The target was an antibiotic biosynthesis monooxygenase from Dactylosporangium fulvum, possibly a single domain of the protein. The site covered a largely helical stretch from about residue 70 to the low 90s, together with its loops and the start of a nearby strand.

Target sequence: MNSGEGGTVPSHTVRVIVYLRAAAGGAAALREAYRATDWAGGKVPGMLGCELLRDAEREDGYCVLSEWETLDAFRAWQLGPEHTARPSALRPFQDRRVAPHYRVFEPDPGD

The binder was a 112-residue nanobody (VHH), and both chains are numbered sequentially, with no antibody scheme.

Starting sequence: EVQLVESGGGLVQAGGSLRLSCVASGIILEDHLIAWYRQPPGNERDWVATIYLEYTKYADSVKGRFTVSRDNAKNTLYLQMNSLEPEDTATYYCWDYEDDIWGQGTLVTVSS

Predicted complex (target, then binder):
């Protein structure tokens, strides 16, 4: 792209957190379900990354953290056929104590 | 128990209109990502449209002709289908993404 700009320019990335629990089938089953989720290693338009995280303080807590170029990119995928074409393998592990079971964040611009 | 019940299907001439309904029980529809799918005779189910909160998205083949809406007081989802074509002939289903629950479907037949 523009190599003369110097350094990385901050962007309006969006982070989506999907809250999960291992209680339905244990951690191994959750990890297998995550691998089965077809977020295809960056082939989703506008997705910058996706990873499974474990709650460091609660044994059964997990989440999927994904990062997106824009909110519009996330919503286009979320509502589109690639996301809705198959039941999510993670659905048995959704944390039912949280409603909605996911949240969307953007960087706080601060000062 | 989560249930979705579609209705409003029928026979209509090409160029006509129909409105389908999907009544939900056991969930609050507004809180769920819900999609309309259709299954043409002898074919696989095809995605038609999705609604979640105020967001909607449509398959290219129906964009501009079909509109999804939701009546939260009646916990009912609607699919308004205008300018119907014979290729729109299918059984139409609503689907709750979060619970992976399908309705029983309602048949739409568009005659030429």
């Amino acid at each position: 792209m523009n190599s003369g700009e110097g350094g990385t320019v901050p962007s309006h990335t969006v982070r989506v957190i999907v809250y999960l629990r291992a209680a339905a089938g244990g951690a191994a089953a959750l990890r297998e379900a995550y691998r089965a989720t077809d977020w295809a290693g960056g082939k989703v338009p506008g997705m910058l990354g996706c990873e499974l995280l474990r709650d460091a303080e609660r044994e059964d807590g997990y989440c999927v953290l994904s990062e997106w170029e824009t909110l519009d990119a996330f919503r286009a995928w979320q509502l589109g056929p690639e996301h809705t074409a198959r039941p999510s393998a993670l659905r048995p592990f959704q944390d039912r104590r949280v409603a909605p079971h996911y949240r969307v964040f953007e960087p706080d611009p601060g000062d | 128990e989560v249930q979705l019940v579609e209705s409003g299907g029928g026979l209509v001439q090409a160029g006509g209109s129909l409105r389908l309904s999907c009544v939900a029980s056991g969930i609050i529809l507004e809180d769920h990502l819900i999609a309309w799918y259709r299954q043409p005779p002898g074919n696989e189910r095809d995605w038609v449209a999705t609604i979640y909160l105020e967001y909607t998205k449509y398959a290219d083949s129906v964009k501009g002709r079909f509109t999804v809406s939701r009546d939260n007081a009646k916990n009912t989802l609607y699919l308004q289908m205008n300018s119907l074509e014979p290729e729109d002939t299918a059984t139409y289903y609503c689907w709750d993404y979060e619970d992976d629950i399908w309705g029983q479907g309602t048949l739409v037949t568009v005659s030429s």

All structures and binding changes here were predicted by a computational model, and none was measured.

At the start, the nanobody's CDR2 lay along target R75 to G80, and L33 in CDR1 met target Q78. In the framework, W47 rested on target P81 and Y37 hydrogen-bonded to target T84. CDR3 reached target H83 and P87, with its D99 and D100 forming salt bridges to target R96 and R91, respectively. Each step applied one or more swaps to the running best nanobody.

## Step 1: E98F

The E98F variant was predicted to bind less strongly than the starting design. E98, in CDR3, had only grazed target R91, Q94 and H101. With an aromatic ring in place of the acid, the nanobody could not be placed reliably, and such faint original contacts did not explain why. The starting design stayed.

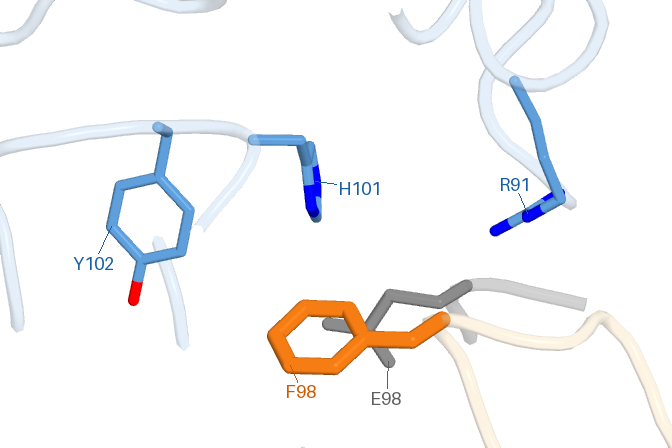
E98F near target R91, H101 and Y102, with the old side chain in gray, the new one in orange and target residues in blue. The close-ups each come from a single predicted structure, whose polar contacts are dashed; a bond that most other predictions lack is treated as absent in the text.

## Step 2: Y55W/Y97R

The Y55W/Y97R variant was a drop, with weaker predicted binding. Y55, in CDR2, had leaned against target R75 and L79, while Y97, in CDR3, had touched and hydrogen-bonded to target H83. The variant gave no dependable structure, and the effects of the larger ring and the added charge could not be separated.

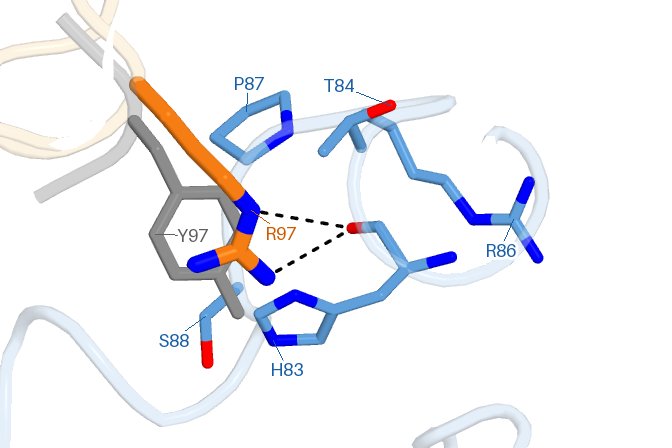
Y97R beside target H83, T84, R86, P87 and S88.

## Step 3: Y55R

For Y55R, the prediction was worse binding, and the swap was discarded. Its position on the target was uncertain. Arginine may have been a poor substitute because it removed a flat ring from target L79 and brought a positive charge close to target R75.

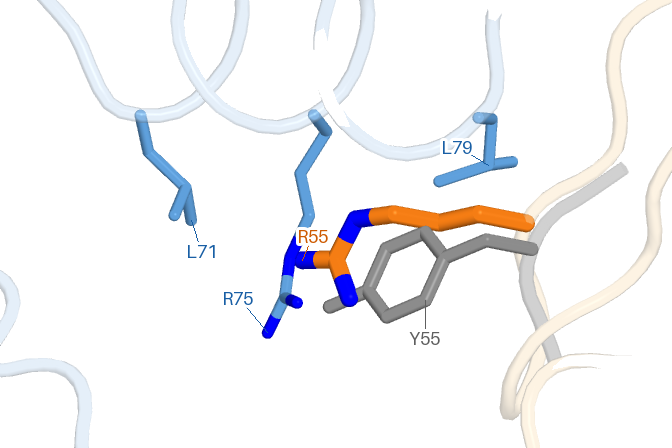
Y55R beside target L71, R75 and L79.

## Step 4: W95Y/E98F

Set against the running best, the W95Y/E98F variant was predicted to bind tighter, and both swaps were carried forward. In CDR3, W95 had rested on target T84 and P87, which Y95 only brushed. F98 lay against target H101 and hydrogen-bonded through its backbone to target R91, while nanobody Y97 gained a bond to the target H83 backbone.

Since E98F alone had lost ground, W95Y made the difference in this pairing. The smaller ring perhaps gave CDR3 room to settle.

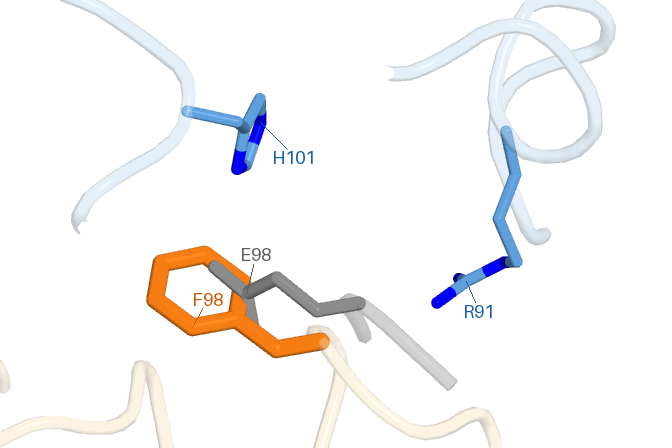
E98F beside target R91 and H101.

## Step 5: Y55W

The modelled interaction of the Y55W variant lost a great deal of strength, so the running best stood. Tyrosine's contacts with target R75 and L79 gave way to a complex too uncertain to interpret. The bulkier indole may not have fitted among the CDR2 side chains then present.

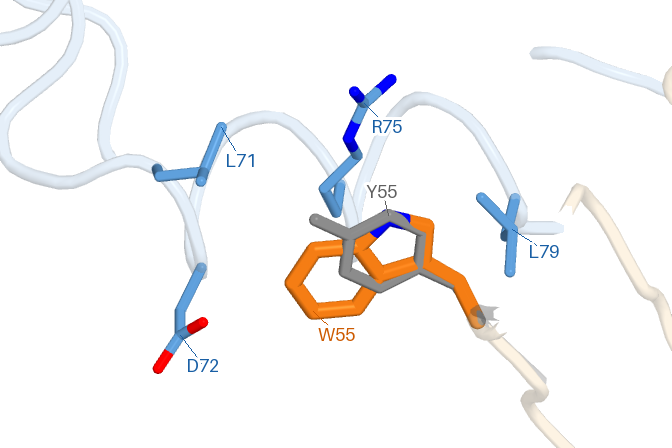
Y55W, laid onto the earlier design's pose, near target L71, D72, R75 and L79.

## Step 6: L33I/K57M

The L33I/K57M variant was expected to bind far less strongly and was set aside. I33 kept leucine's contact with target Q78 and added target L79. In CDR2, M57 lay against target A76, L79 and G80 but could not reproduce lysine's hydrogen bond to the A76 backbone. Nanobody Y97 also lost its bond to the target H83 backbone. The extra nonpolar contact apparently did not make up for these bonds, though neither swap was isolated.

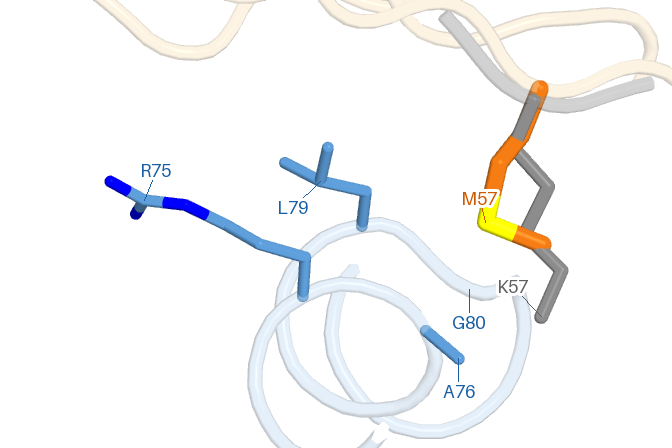
K57M beside target R75, A76, L79 and G80.

## Step 7: Y97S/D100Q

The Y97S/D100Q variant brought no predicted gain or loss, and was not adopted. S97 gave up tyrosine's bonds to target H83, bonded to the target T84 backbone instead, and kept its own backbone bond to target R91. Q100 still touched target P87 but left R91. Nanobody L33 and Y37 picked up target T84 and A85, respectively, which may have offset the losses.

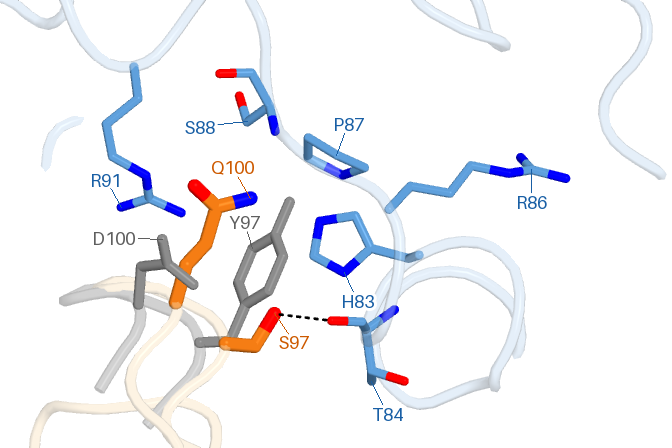
Y97S/D100Q beside target H83, T84, R86, P87, S88 and R91.

## Step 8: L33M/Y97F

With L33M/Y97F, the computed binding was much worse, and no trustworthy placement emerged. Phenylalanine lacked the hydroxyl available to Y97 for bonding around target H83, and methionine put a longer, more flexible chain where L33 had met target Q78. Either could have been responsible, and neither was kept.

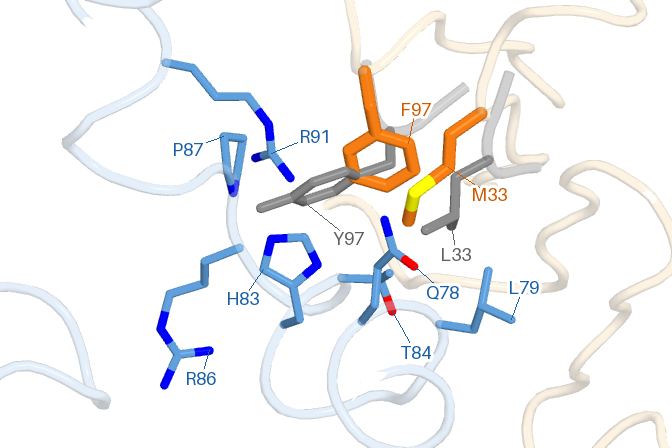
L33M/Y97F near target Q78, L79, H83, T84, R86, P87 and R91.

## Step 9: Y95V

The Y95V variant and the running best were predicted to bind about equally, so Y95 stayed. Tyrosine had only skimmed target T84 and P87, and valine made no lasting contact. Nanobody F98 lost its backbone bond to target R91 at no evident cost. Position 95 seemed to contribute little through direct contact.

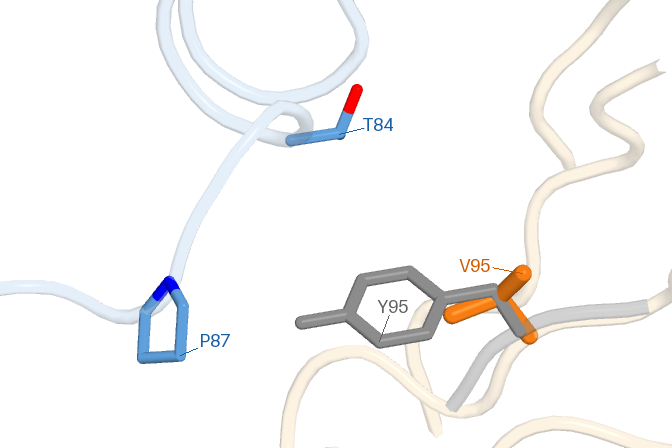
Y95V near target T84 and P87.

## Step 10: Y52S/Y97L

The Y52S/Y97L variant lost predicted strength against the running best and was dropped. In CDR2, Y52 had lain against target Q78, L79 and Y102, whereas S52 offered only hydrogen bonds, to target R75 and Y102. L97 touched target T84 but lost all of tyrosine's hydrogen bonds.

Nanobody Y55 also slipped off target L79, though T50 gained contact with target T84 and D99 paired with target R96. Uncovering L79 and losing the bonds to H83 were both plausible costs.

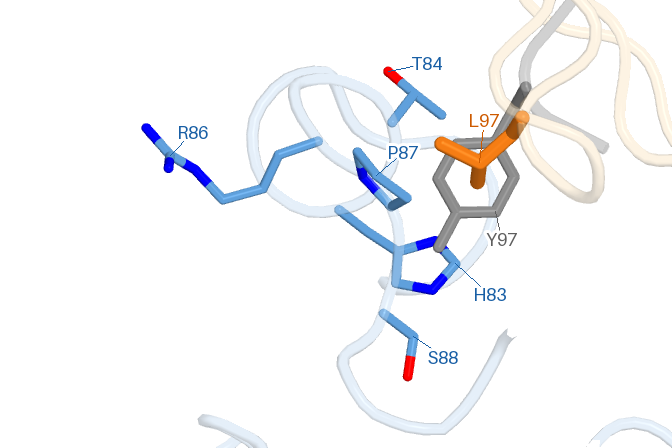
Y97L beside target H83, T84, R86, P87 and S88.

## Step 11: Y52V

The Y52V variant was predicted to bind far more strongly, and it became the running best. Valine kept only the contact with target L79, giving up target Q78 and the hydrogen bond to target Y102. Elsewhere, nanobody D31 reached target P100 and D99 formed a salt bridge with target R96. A compact nonpolar side chain seemed to suit the leucine while letting the other loops seat better.

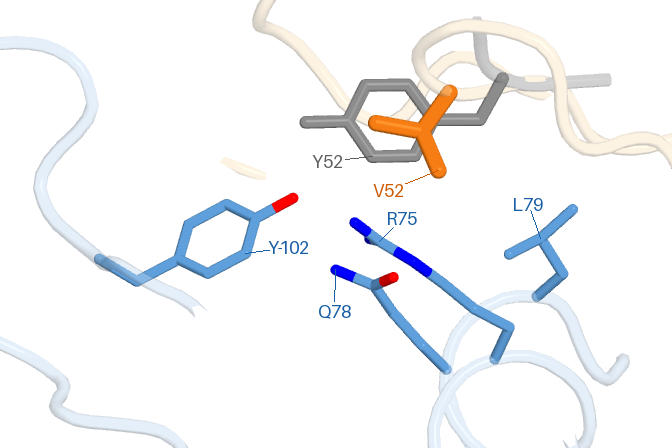
Y52V beside target R75, Q78, L79 and Y102.

## Step 12: K57A

The K57A variant was one to drop, as its predicted binding was weaker. Alanine still touched target L79 but lost target G80 and the hydrogen bond to the target A76 backbone. A new bond from nanobody Y97 to the target R86 backbone did not compensate. Together with step 6, this suggested that lysine's amine mattered as well as its reach.

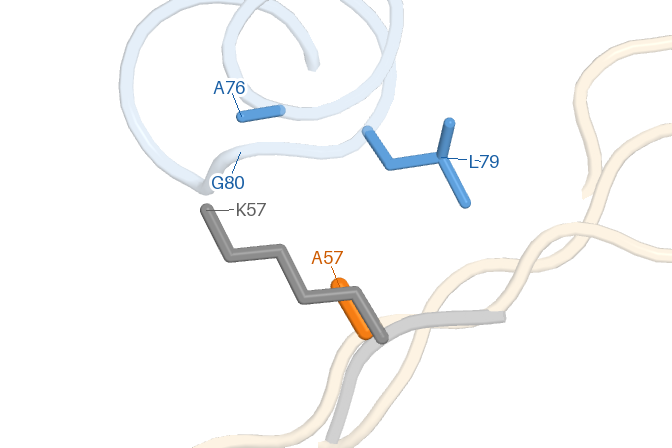
K57A beside target A76, L79 and G80.

## Step 13: V52L/F98K

For V52L/F98K, the model predicted much worse binding and could not settle on an arrangement, so both swaps were rejected. V52 had fitted against target L79, and F98 had rested on target H101 and Y102 with a backbone bond to target Q94. Leucine may have crowded the first spot, or lysine may have been unwelcome near the target's arginines.

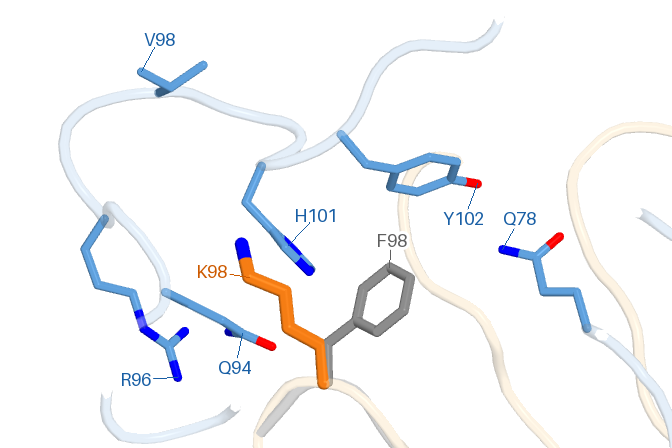
F98K, laid onto the earlier design's pose, near target Q78, Q94, R96, V98, H101 and Y102.

## Step 14: Y55W/Y97R

Against the running best, the Y55W/Y97R variant was predicted to bind tighter, and both swaps were kept. W55 extended tyrosine's coverage of target R75 and L79 to L71 and D72. R97 preserved the bonds to target H83, added one to the target R86 backbone, and reached target P87 and S88. Nanobody T50 also gained contact with target T84.

Arginine's length and multiple hydrogen-bond donors seemed to suit this loop's backbone carbonyls. The same pair had lost in step 2, so the intervening swaps at 52, 95 and 98 evidently changed what could fit.

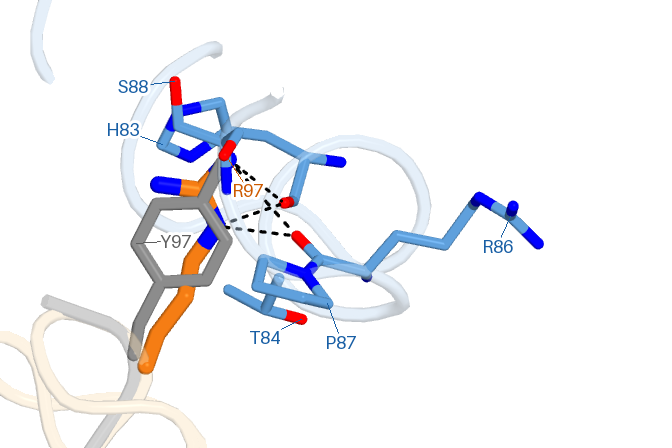
Y97R beside target H83, T84, R86, P87 and S88.

## Step 15: W55Q/D99Y

The W55Q/D99Y variant's modelled interaction lost much of its strength, and the running best stood. Q55 touched target R75 and L79 but no longer L71 or D72. Y99 merely brushed target R91 and R96, losing aspartate's salt bridge to R96. Nanobody D100 gained a bridge to target R91, and L33 left target T84. The lost ring and the lost charge were both possible causes.

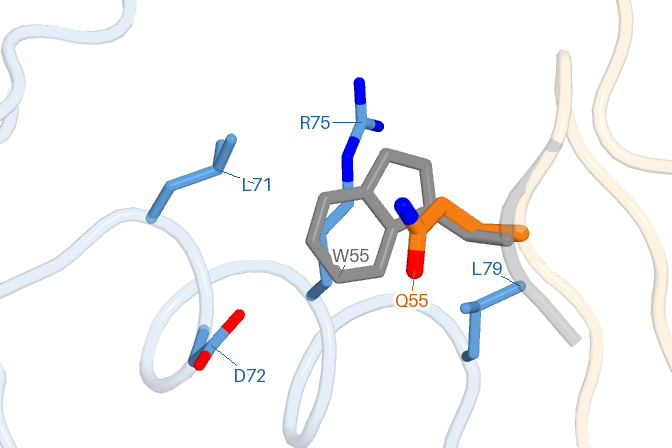
W55Q beside target L71, D72, R75 and L79.

## Step 16: W55Y

The W55Y variant was expected to bind about as strongly as the running best, which kept W55. Tyrosine covered target R75 and L79 without reaching L71 or D72, while nanobody D31 and L33 lost target P100 and T84, respectively. Tryptophan's extra reach therefore seemed dispensable, pointing to Y97R as the main source of the gain in step 14.

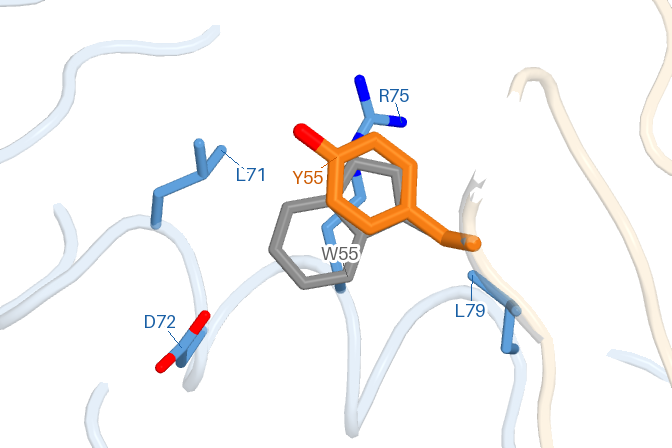
W55Y beside target L71, D72, R75 and L79.

## Step 17: V52T

The V52T variant was a drop, with far weaker predicted binding and no reliable docking geometry. Threonine is nearly valine's shape, but has a hydroxyl in place of one methyl. Burying that polar group against target L79 was a likely cost, consistent with the serine-containing variant of step 10.

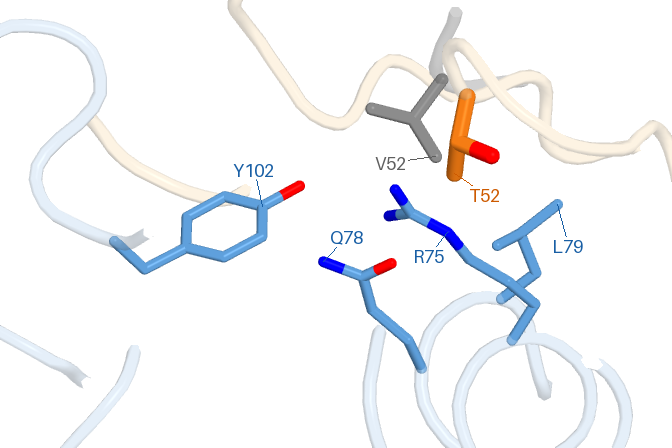
V52T, laid onto the earlier design's pose, near target R75, Q78, L79 and Y102.

## Step 18: Y95V/D99W

With Y95V/D99W, predicted binding was much worse, and the variant was discarded. V95 lost tyrosine's faint contacts with target T84, R86 and P87. W99 lay against target R96 but could not form the salt bridge. Nanobody R97 gained a bond to the target T84 backbone, while Y37 lost a bond to T84, T50 left that residue, and D31 left target P100.

Y95V had been neutral on an earlier design, so D99W was the likelier cause, though it was not tested alone.

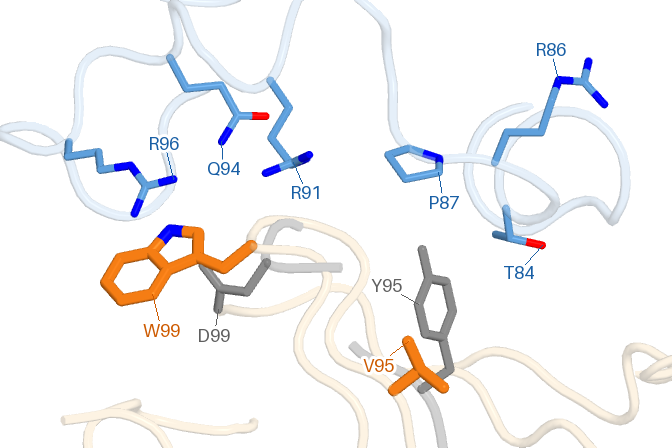
Y95V/D99W near target T84, R86, P87, R91, Q94 and R96.

## The resulting design

The overall best was the step 14 design, carrying Y52V/Y55W/W95Y/Y97R/E98F. It was predicted to bind far better than the start, with a confidently modelled interface.

Final sequence: EVQLVESGGGLVQAGGSLRLSCVASGIILEDHLIAWYRQPPGNERDWVATIVLEWTKYADSVKGRFTVSRDNAKNTLYLQMNSLEPEDTATYYCYDRFDDIWGQGTLVTVSS

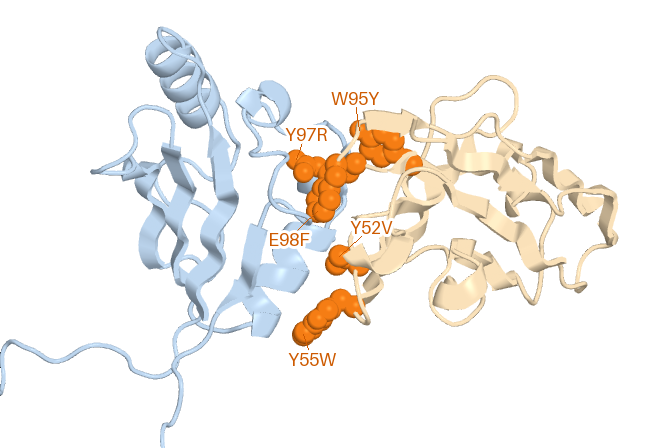
The whole final complex, with the target in pale blue, the nanobody in pale orange and side chains that differ from the start as orange spheres.

Around target L79, the predictions favored compact, nonpolar valine at nanobody position 52, an aromatic ring at 55, and lysine at 57 to bond with the target A76 backbone. Tyrosine and tryptophan served equally at 55 in the final setting. Along target H83 to S88, they favored a long hydrogen-bond donor, arginine, at 97. They also supported aspartate at 99 opposite target R96, and phenylalanine at 98 against target H101 and Y102 once 95 was smaller than tryptophan. Nanobody Y37, W47 and T50 contacted the target throughout the accepted designs but were never varied.

The predictions argued against polar or bulky residues at 52, arginine at 55, and removing the amine at 57. Variants with an aromatic at 99, a nonpolar residue at 97 or a replacement for L33 also lost, though always with a second swap present. More contact was not reliably better, and a swap's value depended on the rest of the nanobody.